# Reading a minibinder interface on an actinomycete lipoprotein

The target is a lipoprotein from Actinomycetes, possibly a single domain of it: MGVVSALVALVSGLTGCGSGARQCEELYATVIGAVDGVASVDAECSQQFGGGWERVDVHLATNDADGARTIGEEVLKAVAAEPDMEPLWATPRAYYLEDGTEATIGLRDLGFNGVPTVREVREHYGIEP

The starting design is a 90-residue minibinder: MIMELFKELRYSLQKILTNLGLENEKDYKKAKKYLSLIFGEEEGKIYLEIVKELIEEFEKKGEKDDYEKGKEFLDKVMEEIYLLYYLKYV

A model of the two together, with the target as the first chain:
């Protein structure tokens, strides 16, 4: 492990404990979990040379479909606002009501073509973290 | 920065795989751009067409909602692209 590798490891350690994939999973859980109406977050990240892969599912604390749409938009904004979120990472793939049925948060109505990246959400709302 | 180009390429393809069945011309345009920057315009175009065919075959398997198989597929595609780069330039 050279000097450059030690500096990178030190900086990574200052942002949290564990591997880069674990830090990615914990960041999603912390940021999304802090949004009012979110009950839990299932985040799975992998770290590889040239990029990773992120899968995030959000479990809501409501059975109100209209409330789920509001919470979903707030989740997207919260993720985009967090400076430690990498611009190319995926935002949540799916949202579930309290009873376990899949909620529709209206991504197309918000102006997105499917599940956006963090960068796409930042550009959409003009968020500069 | 060649590694940033590979990162952009990977995530353009990930976006397509996450959103199979939706309009994706913009994301394929990005993938073409990054393949062309890595390999040159002519080879980049050829490799994009191969990647499109591979994604179409993956979609035909009906596994588009299988997250683990999508990840495995993308990892294999990217491994082949990295190998082509290594053999050509390194």
């Amino acid at each position: 492990m050279g000097v450059v590798s030690a500096l990178v490891a030190l900086v990574s350690g200052l942002t949290g404990c564990g591997s880069g994939a674990r830090q990615c999973e914990e960041l999603y859980a912390t940021v999304i979990g802090a949004v009012d109406g979110v009950a839990s977050v299932d985040a799975e990240c992998s770290q590889q040379f040239g990029g990773g892969w992120e899968r995030v599912d959000v479990h809501l604390a409501t059975n109100d479909a209209d409330g789920a749409r509001t919470i979903g938009e707030e989740v997207l904004k919260a993720v985009a606002a967090e400076p430690d979120m990498e611009p190319l990472w995926a935002t949540p793939r799916a949202y579930y009501l309290e009873d376990g049925t899949e909620a529709t948060i209206g991504l197309r109505d918000l102006g997105f073509n499917g599940v956006p990246t963090v960068r796409e959400v930042r550009e959409h709302y003009g968020i500069e973290p | 920065m060649i590694m940033e180009l590979f990162k952009e390429l990977r995530y353009s393809l990930q976006k397509i795989l996450t959103n199979l069945g939706l309009e994706n011309e913009k994301d394929y345009k990005k993938a073409k751009k990054y393949l062309s920057l890595i390999f040159g315009e002519e080879e980049g175009k050829i490799y994009l067409e191969i990647v499109k065919e591979l994604i179409e075959e993956f979609e035909k398997k009906g596994e588009k909602d299988d997250y683990e198989k999508g990840k495995e597929f993308l990892d294999k595609v990217m491994e082949e692209i990295y190998l082509l780069y290594y053999l050509k330039y390194v």

In the starting model, binder helix 1 runs across target G50 to E54, L88 and V115. The following binder loop reaches target N113, while helix 4 lies against target W53 and R55. All structures and binding outcomes here are computed predictions rather than measurements.

Each variant is built on the best design so far, called the baseline, and compared with it.

## 1. E8A/Y11F

Problem: What happens when E8A/Y11F removes a carboxylate and a hydroxyl from helix 1?

Solution: The pair is predicted to be severely damaging. Binder E8 rests on target L88 and pairs with target R119, while binder Y11 hydrogen-bonds to target E54 and the G52 backbone. The replacements cannot make these polar links, which may explain why no reliable pose emerges, though neither swap is isolated.

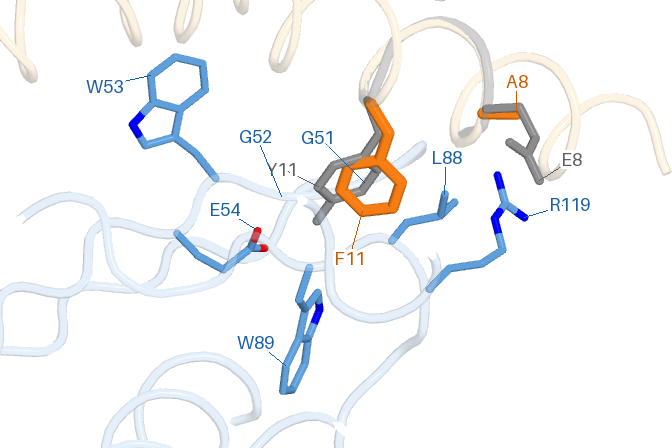
E8A/Y11F on the earlier pose near target G52, E54, L88 and R119, with old side chains gray, new ones orange and target residues blue. In every panel, a dashed line is a polar contact in that particular model; the description keeps to bonds found in a majority of the models.

## 2. L22F/Y67D

Problem: L22F/Y67D adds a ring to the loop and trades one for an acid in helix 4. How does it fare?

Solution: It is predicted to improve binding. Binder L22 only grazes the target, whereas F22 lies against target R108, N113 and G114. Binder D67 keeps the packing on target W53 and R55 and adds salt bridges to target R55 and R93, despite the nearby target acid E44. Either swap could be responsible, and both enter the baseline.

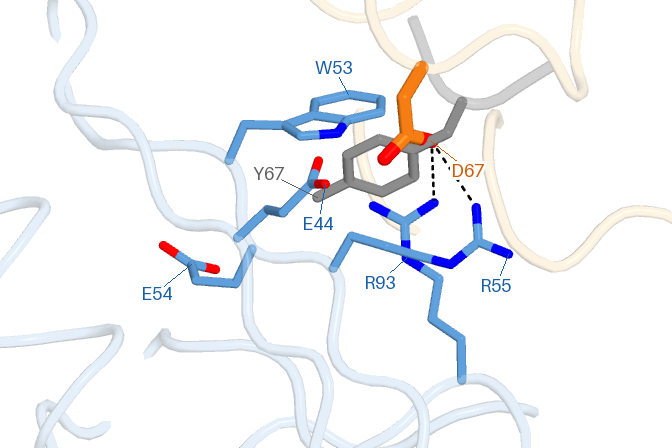
Y67D with target E44, W53, R55 and R93.

## 3. L17G/Y82E

Problem: What follows from L17G/Y82E, in helices 1 and 4?

Solution: Binding is predicted to be greatly impaired, with no dependable pose. Binder Y82 gives up the ring that meets target F49. Binder L17 has no lasting target contact, but glycine could destabilize its helix, so either swap may be at fault.

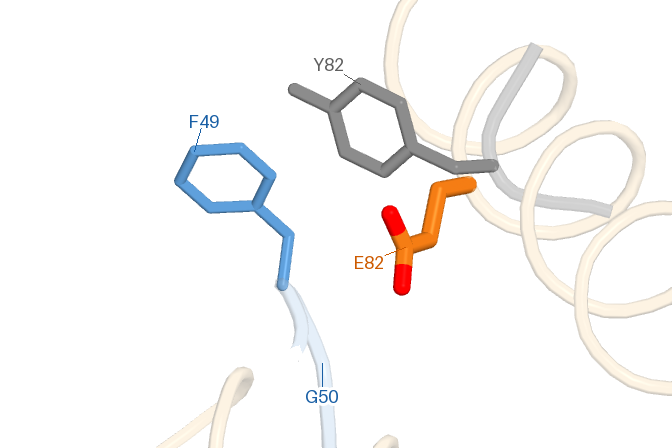
Y82E with target F49 and G50.

## 4. Q14R/L20R/D27E

Problem: How does Q14R/L20R/D27E, spanning helix 1, the loop and helix 2, compare?

Solution: It is predicted to be tolerated, with essentially no change. Binder R14 keeps glutamine's contact with target W53 and pairs with target E54, and binder R20 gains a salt bridge to target E102. Binder E27, however, approaches the like-charged target E120. Gains and costs may cancel, and the baseline stays.

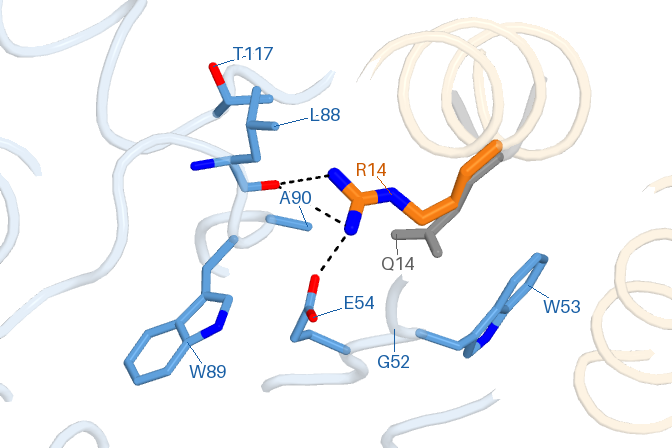
Q14R with target W53, E54, L88 and A90.

## 5. F6P

Problem: What does F6P do in helix 1?

Solution: The swap is predicted to be highly damaging. Binder F6 hardly reaches target G50, yet the variant has no convincing placement. Proline lacks a backbone amide hydrogen and probably distorts this interface helix.

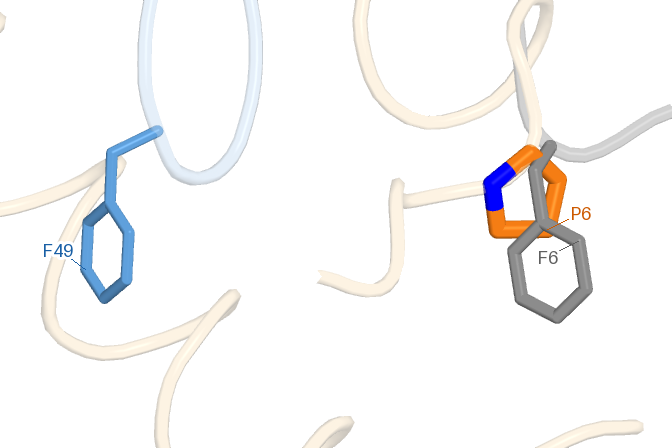
F6P with target F49.

## 6. E8F

Problem: E8F puts a ring in place of an acid on helix 1. Better or worse?

Solution: It is predicted to impair binding severely, leaving no trustworthy pose. Phenylalanine might still cover target L88, but cannot replace the salt bridge to target R119. The charge therefore seems important, consistent with variant 1.

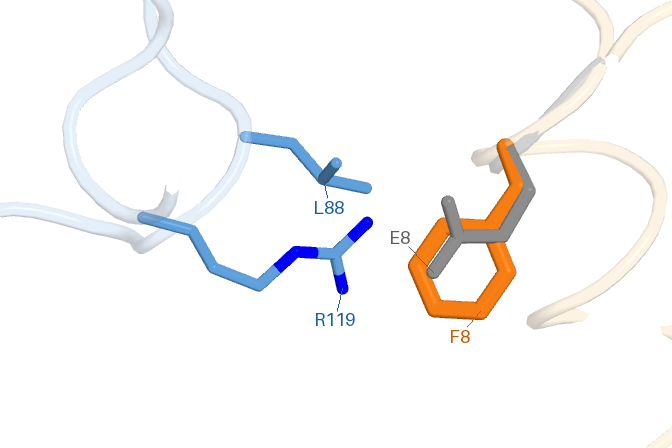
E8F on the earlier pose, with target L88 and R119.

## 7. K64E

Problem: What comes of K64E, a charge reversal in the loop before helix 4?

Solution: The reversal is predicted to be damaging. Neither residue holds a steady contact with the target, so the contacts do not explain this result.

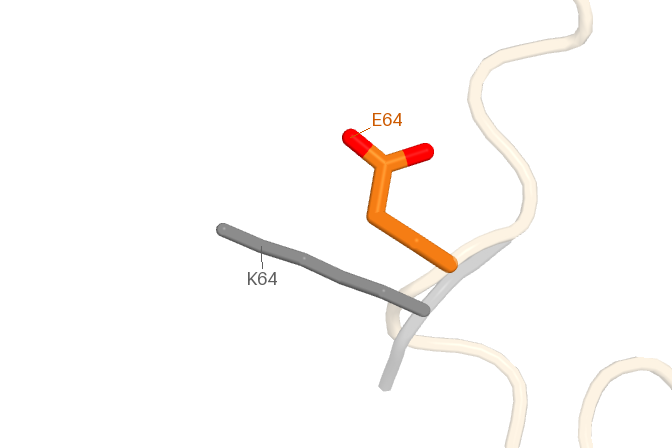
K64E, with no target residue close enough to draw.

## 8. D75Q

Problem: How does the design respond to D75Q, a longer, neutral side chain in helix 4?

Solution: A large impairment is predicted. Binder D75 sits against target Q48, which glutamine only brushes. The pose shifts, and binder F22 loses target R108, N113 and G114, suggesting that a local swap can unseat another part of the interface.

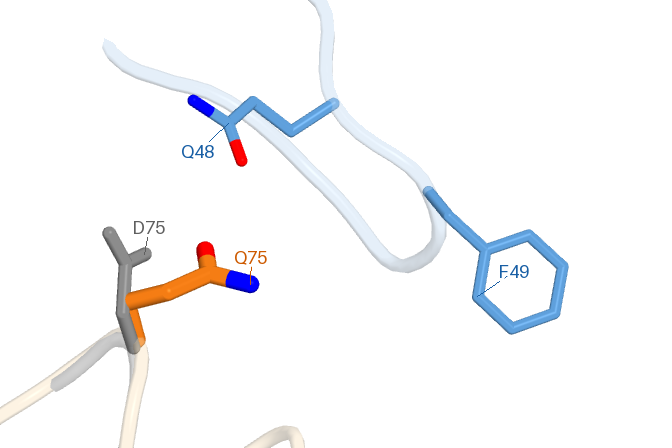
D75Q with target Q48 and F49, the old binder laid onto the new pose.

## 9. Q14M/N19A

Problem: Q14M/N19A replaces amides in helix 1 and the following loop. What is the result?

Solution: The variant is predicted to be very damaging, and its pose is uncertain. In the baseline, binder Q14 leans on target W53, and binder N19 contacts target G114 and hydrogen-bonds to the target V115 backbone. Losing that bond is a plausible cause, but methionine may contribute.

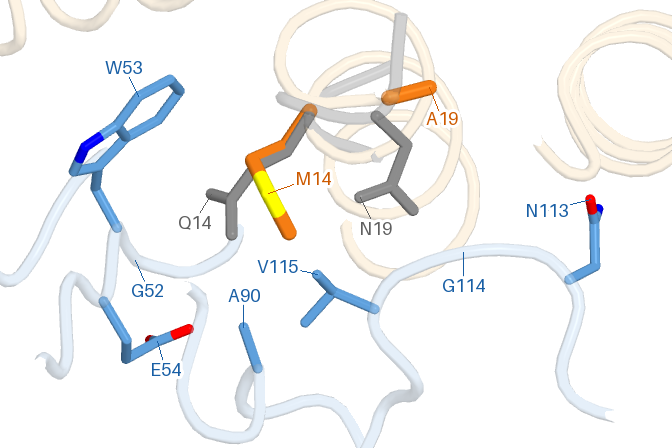
Q14M/N19A on the earlier pose, with target W53, G114 and V115.

## 10. Q14R/D27E/V77I

Problem: What about Q14R/D27E/V77I, in helices 1, 2 and 4?

Solution: This combination is predicted to be advantageous. Binder R14 retains target W53 and adds a hydrogen bond to the target E54 backbone. Binder E27 hydrogen-bonds to target N113, which aspartate scarcely reaches, while position 77 makes no steady contact.

Binder Y11 also trades its bonds to target G52 and E54 for one to the target V115 backbone, settling against target A90 and T117. No single swap can be credited, and all three join the baseline.

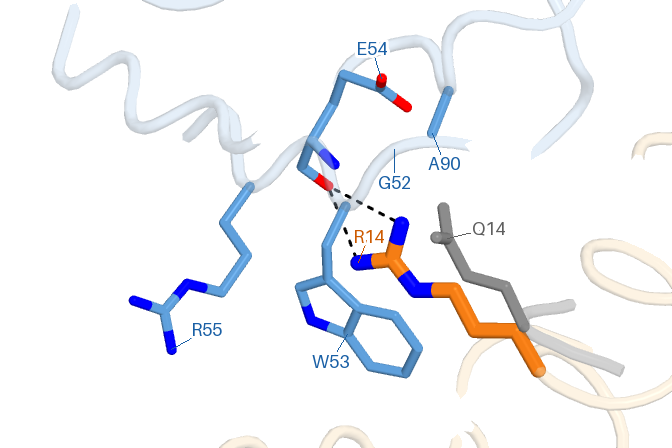
Q14R with target G52, W53, E54, R55 and A90.

## 11. K30E/Y82H

Problem: Where does K30E/Y82H, in helices 2 and 4, leave the design?

Solution: Binding is predicted to be impaired. Binder H82 still meets target F49, but binder E30 loses lysine's salt bridge to target E120, and binder Y11 leaves target A90 and V115. A new bridge from binder K15 to target E120 apparently fails to compensate.

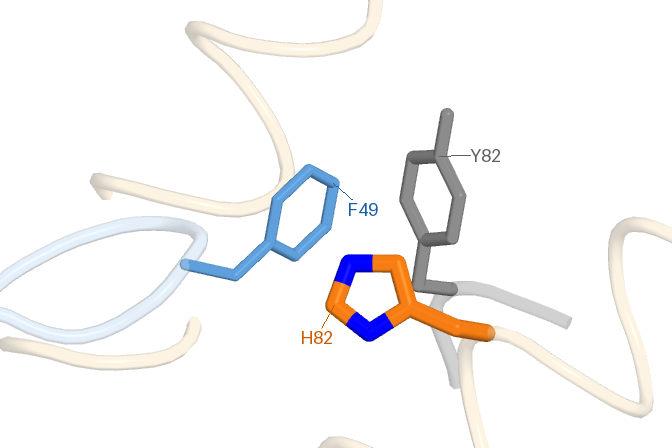
Y82H with target F49.

## 12. M3E/L20R/L54K

Problem: M3E/L20R/L54K puts charges in helix 1, the following loop and helix 3. What is expected?

Solution: The trio is predicted to be damaging. Binder position 3 loses target F49, position 20 loses its packing and backbone hydrogen bond with target V115, and the pose shifts. Binder position 54 has no stable target contact either way. This variant cannot apportion the cost.

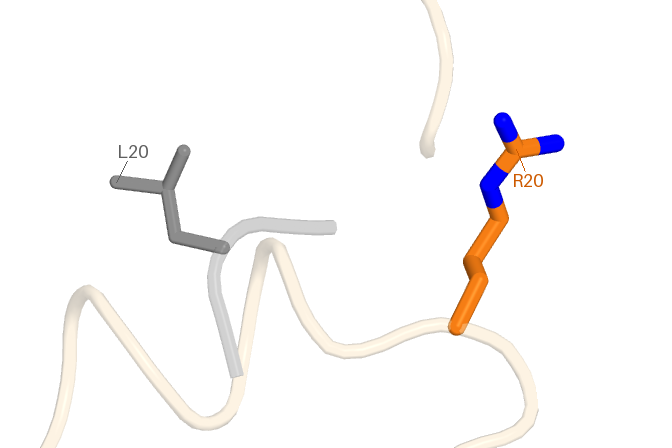
L20R, the old binder laid onto the new pose, with no target residue near enough to draw.

## 13. L20R

Problem: What does the loop swap L20R do alone?

Solution: It is predicted to impair binding. Both of leucine's contacts with target V115 disappear, and binder Y11 returns toward target G52. Leucine probably helps align the two backbones. Variant 4 tolerates arginine, but in its baseline L20 is not yet engaged.

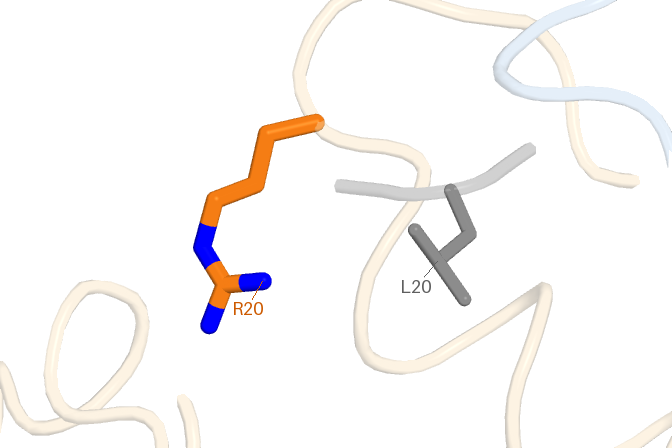
L20R alone, the old binder laid onto the new pose, with no target residue in range.

## 14. T18V

Problem: T18V exchanges a hydroxyl for a methyl in helix 1. How much does that matter?

Solution: It is predicted to be severely damaging. Both residues lie against target W53, but binder Y11 moves from target A90, V115 and T117 toward G52 and L88. The hydroxyl may support the local helix geometry, though the direct contacts offer no explanation.

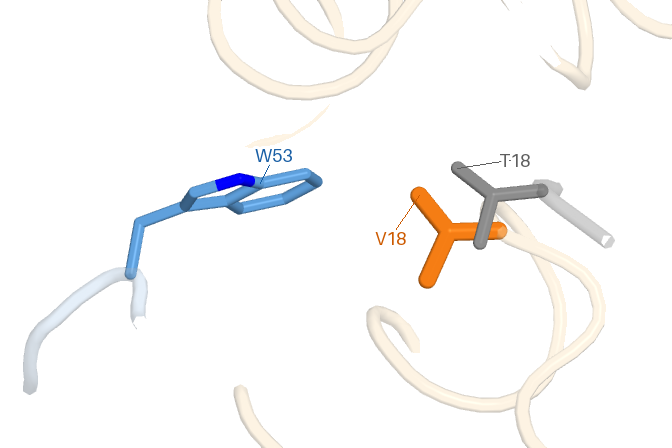
T18V with target W53.

## 15. Y11L

Problem: How does Y11L, a smaller aliphatic side chain in helix 1, perform?

Solution: Predicted binding is greatly impaired. Leucine keeps target T117 but loses target A90 and the bond to the V115 backbone, while binder K26 and E27 release target N113. Tyrosine's reach and hydroxyl both seem useful.

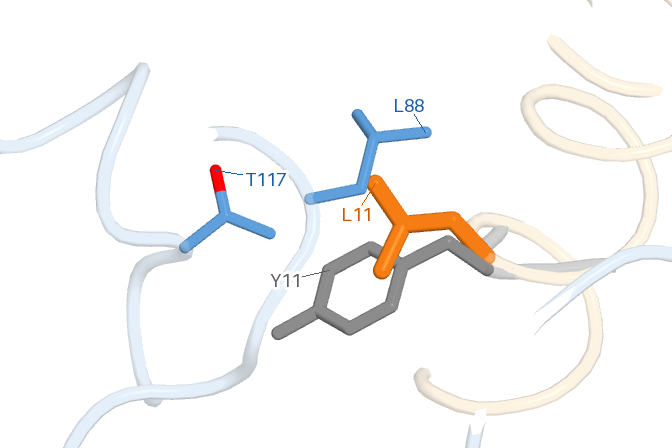
Y11L with target L88 and T117, the old binder laid onto the new pose.

## 16. K30L

Problem: What happens when K30L removes a positive charge from helix 2?

Solution: The swap is predicted to be damaging. The salt bridge to target E120 goes, and binder Y11 slips toward target G52. Together with variant 11, this suggests that the charge pair helps hold the pose.

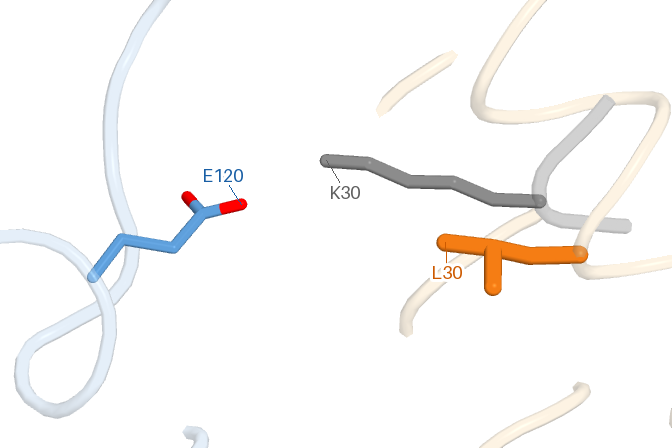
K30L with target E120.

## 17. G70A

Problem: G70A adds a methyl group to helix 4. What is its effect?

Solution: It is predicted to improve binding, and becomes part of the baseline. Both residues merely skim target W53, so contacts do not explain the gain. Alanine favors helices more than glycine does and may steady this one.

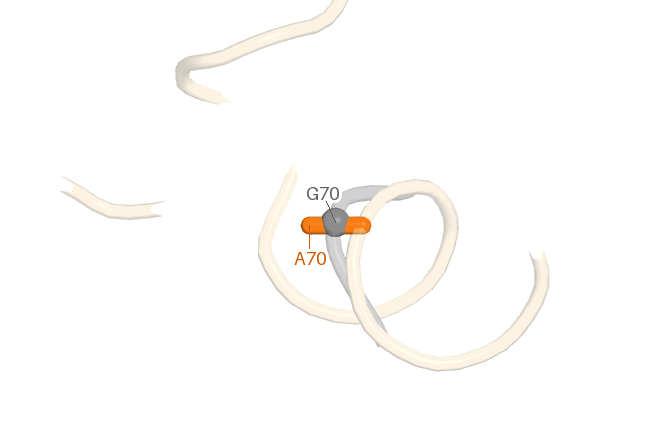
G70A, with no target residue close enough to draw.

## 18. F22G

Problem: How does the loop respond to F22G?

Solution: This swap is predicted to be damaging. Binder F22 covers target L107, R108 and F112 to G114, and its backbone hydrogen-bonds to target N113. Glycine keeps none of this, and binder L20 loses its backbone bond to target V115. The ring appears to anchor the loop.

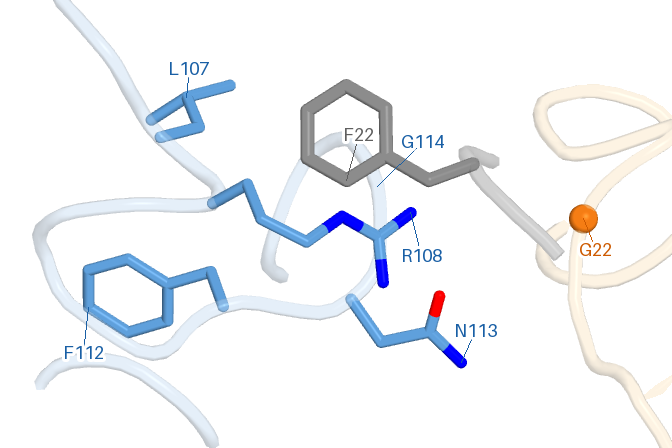
F22G with target L107, R108, F112, N113 and G114.

## 19. T18V

Problem: With binder A70 in place, what does T18V do in helix 1?

Solution: It is again predicted to impair binding severely. Valine keeps target W53 and even adds target R93, but binder Y11 once more abandons target A90, V115 and T117. An extra local contact can evidently accompany a poorer overall fit.

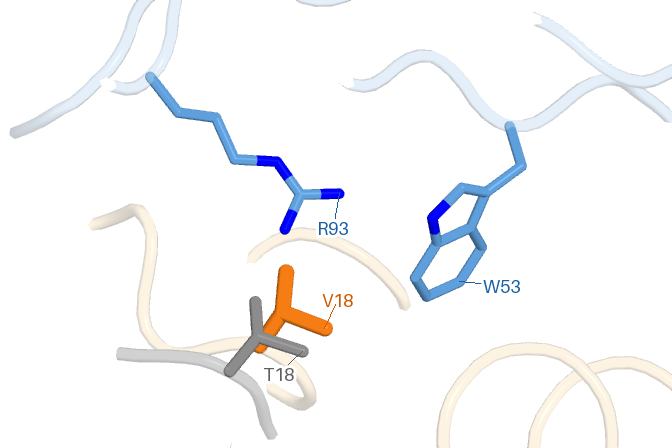
T18V with target W53 and R93.

## What this target wants

The best design is variant 17, carrying Q14R/L22F/D27E/Y67D/G70A/V77I: MIMELFKELRYSLRKILTNLGFENEKEYKKAKKYLSLIFGEEEGKIYLEIVKELIEEFEKKGEKDDDEKAKEFLDKIMEEIYLLYYLKYV

It is predicted to bind far better than the starting design, with a confidently modelled interface.

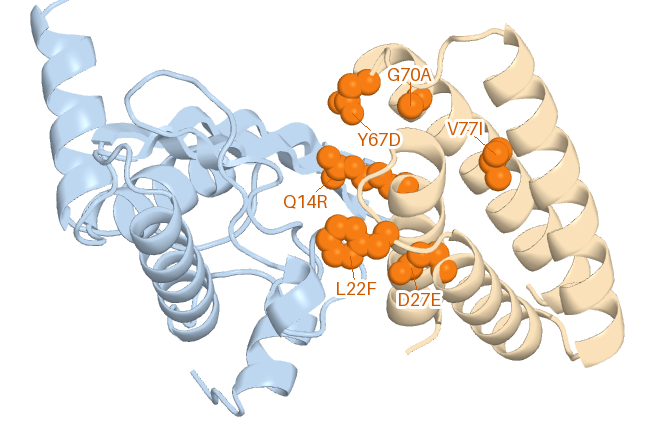
The final complex, with the target pale blue, the binder pale orange and side chains that differ from the start as orange spheres.

On binder helix 1, the predictions favor an acid at 8 facing target R119, tyrosine at 11 reaching the target V115 backbone, and threonine at 18 beside target W53. In the loop, they favor leucine at 20 against target V115 and an aromatic ring at 22 over target L107, R108 and F112 to G114. On helix 2, lysine at 30 complements target E120.

On helix 4, they favor alanine over glycine at 70 and aspartate over glutamine at 75, while binder K71 and L74 cover target W53 and binder Y82 meets target F49. Arginine at 14, glutamate at 27 and aspartate at 67 suit the target E54 backbone, N113 and R55 respectively, although their support comes only from combined swaps.

The predictions argue against proline in helix 1, against removing the charges at binder positions 8 and 30, and against stripping the loop of its hydrophobic side chains. They also advise caution with swaps that look harmless, since T18V preserves size and K64E lies outside the steady contacts, yet both are predicted to impair binding.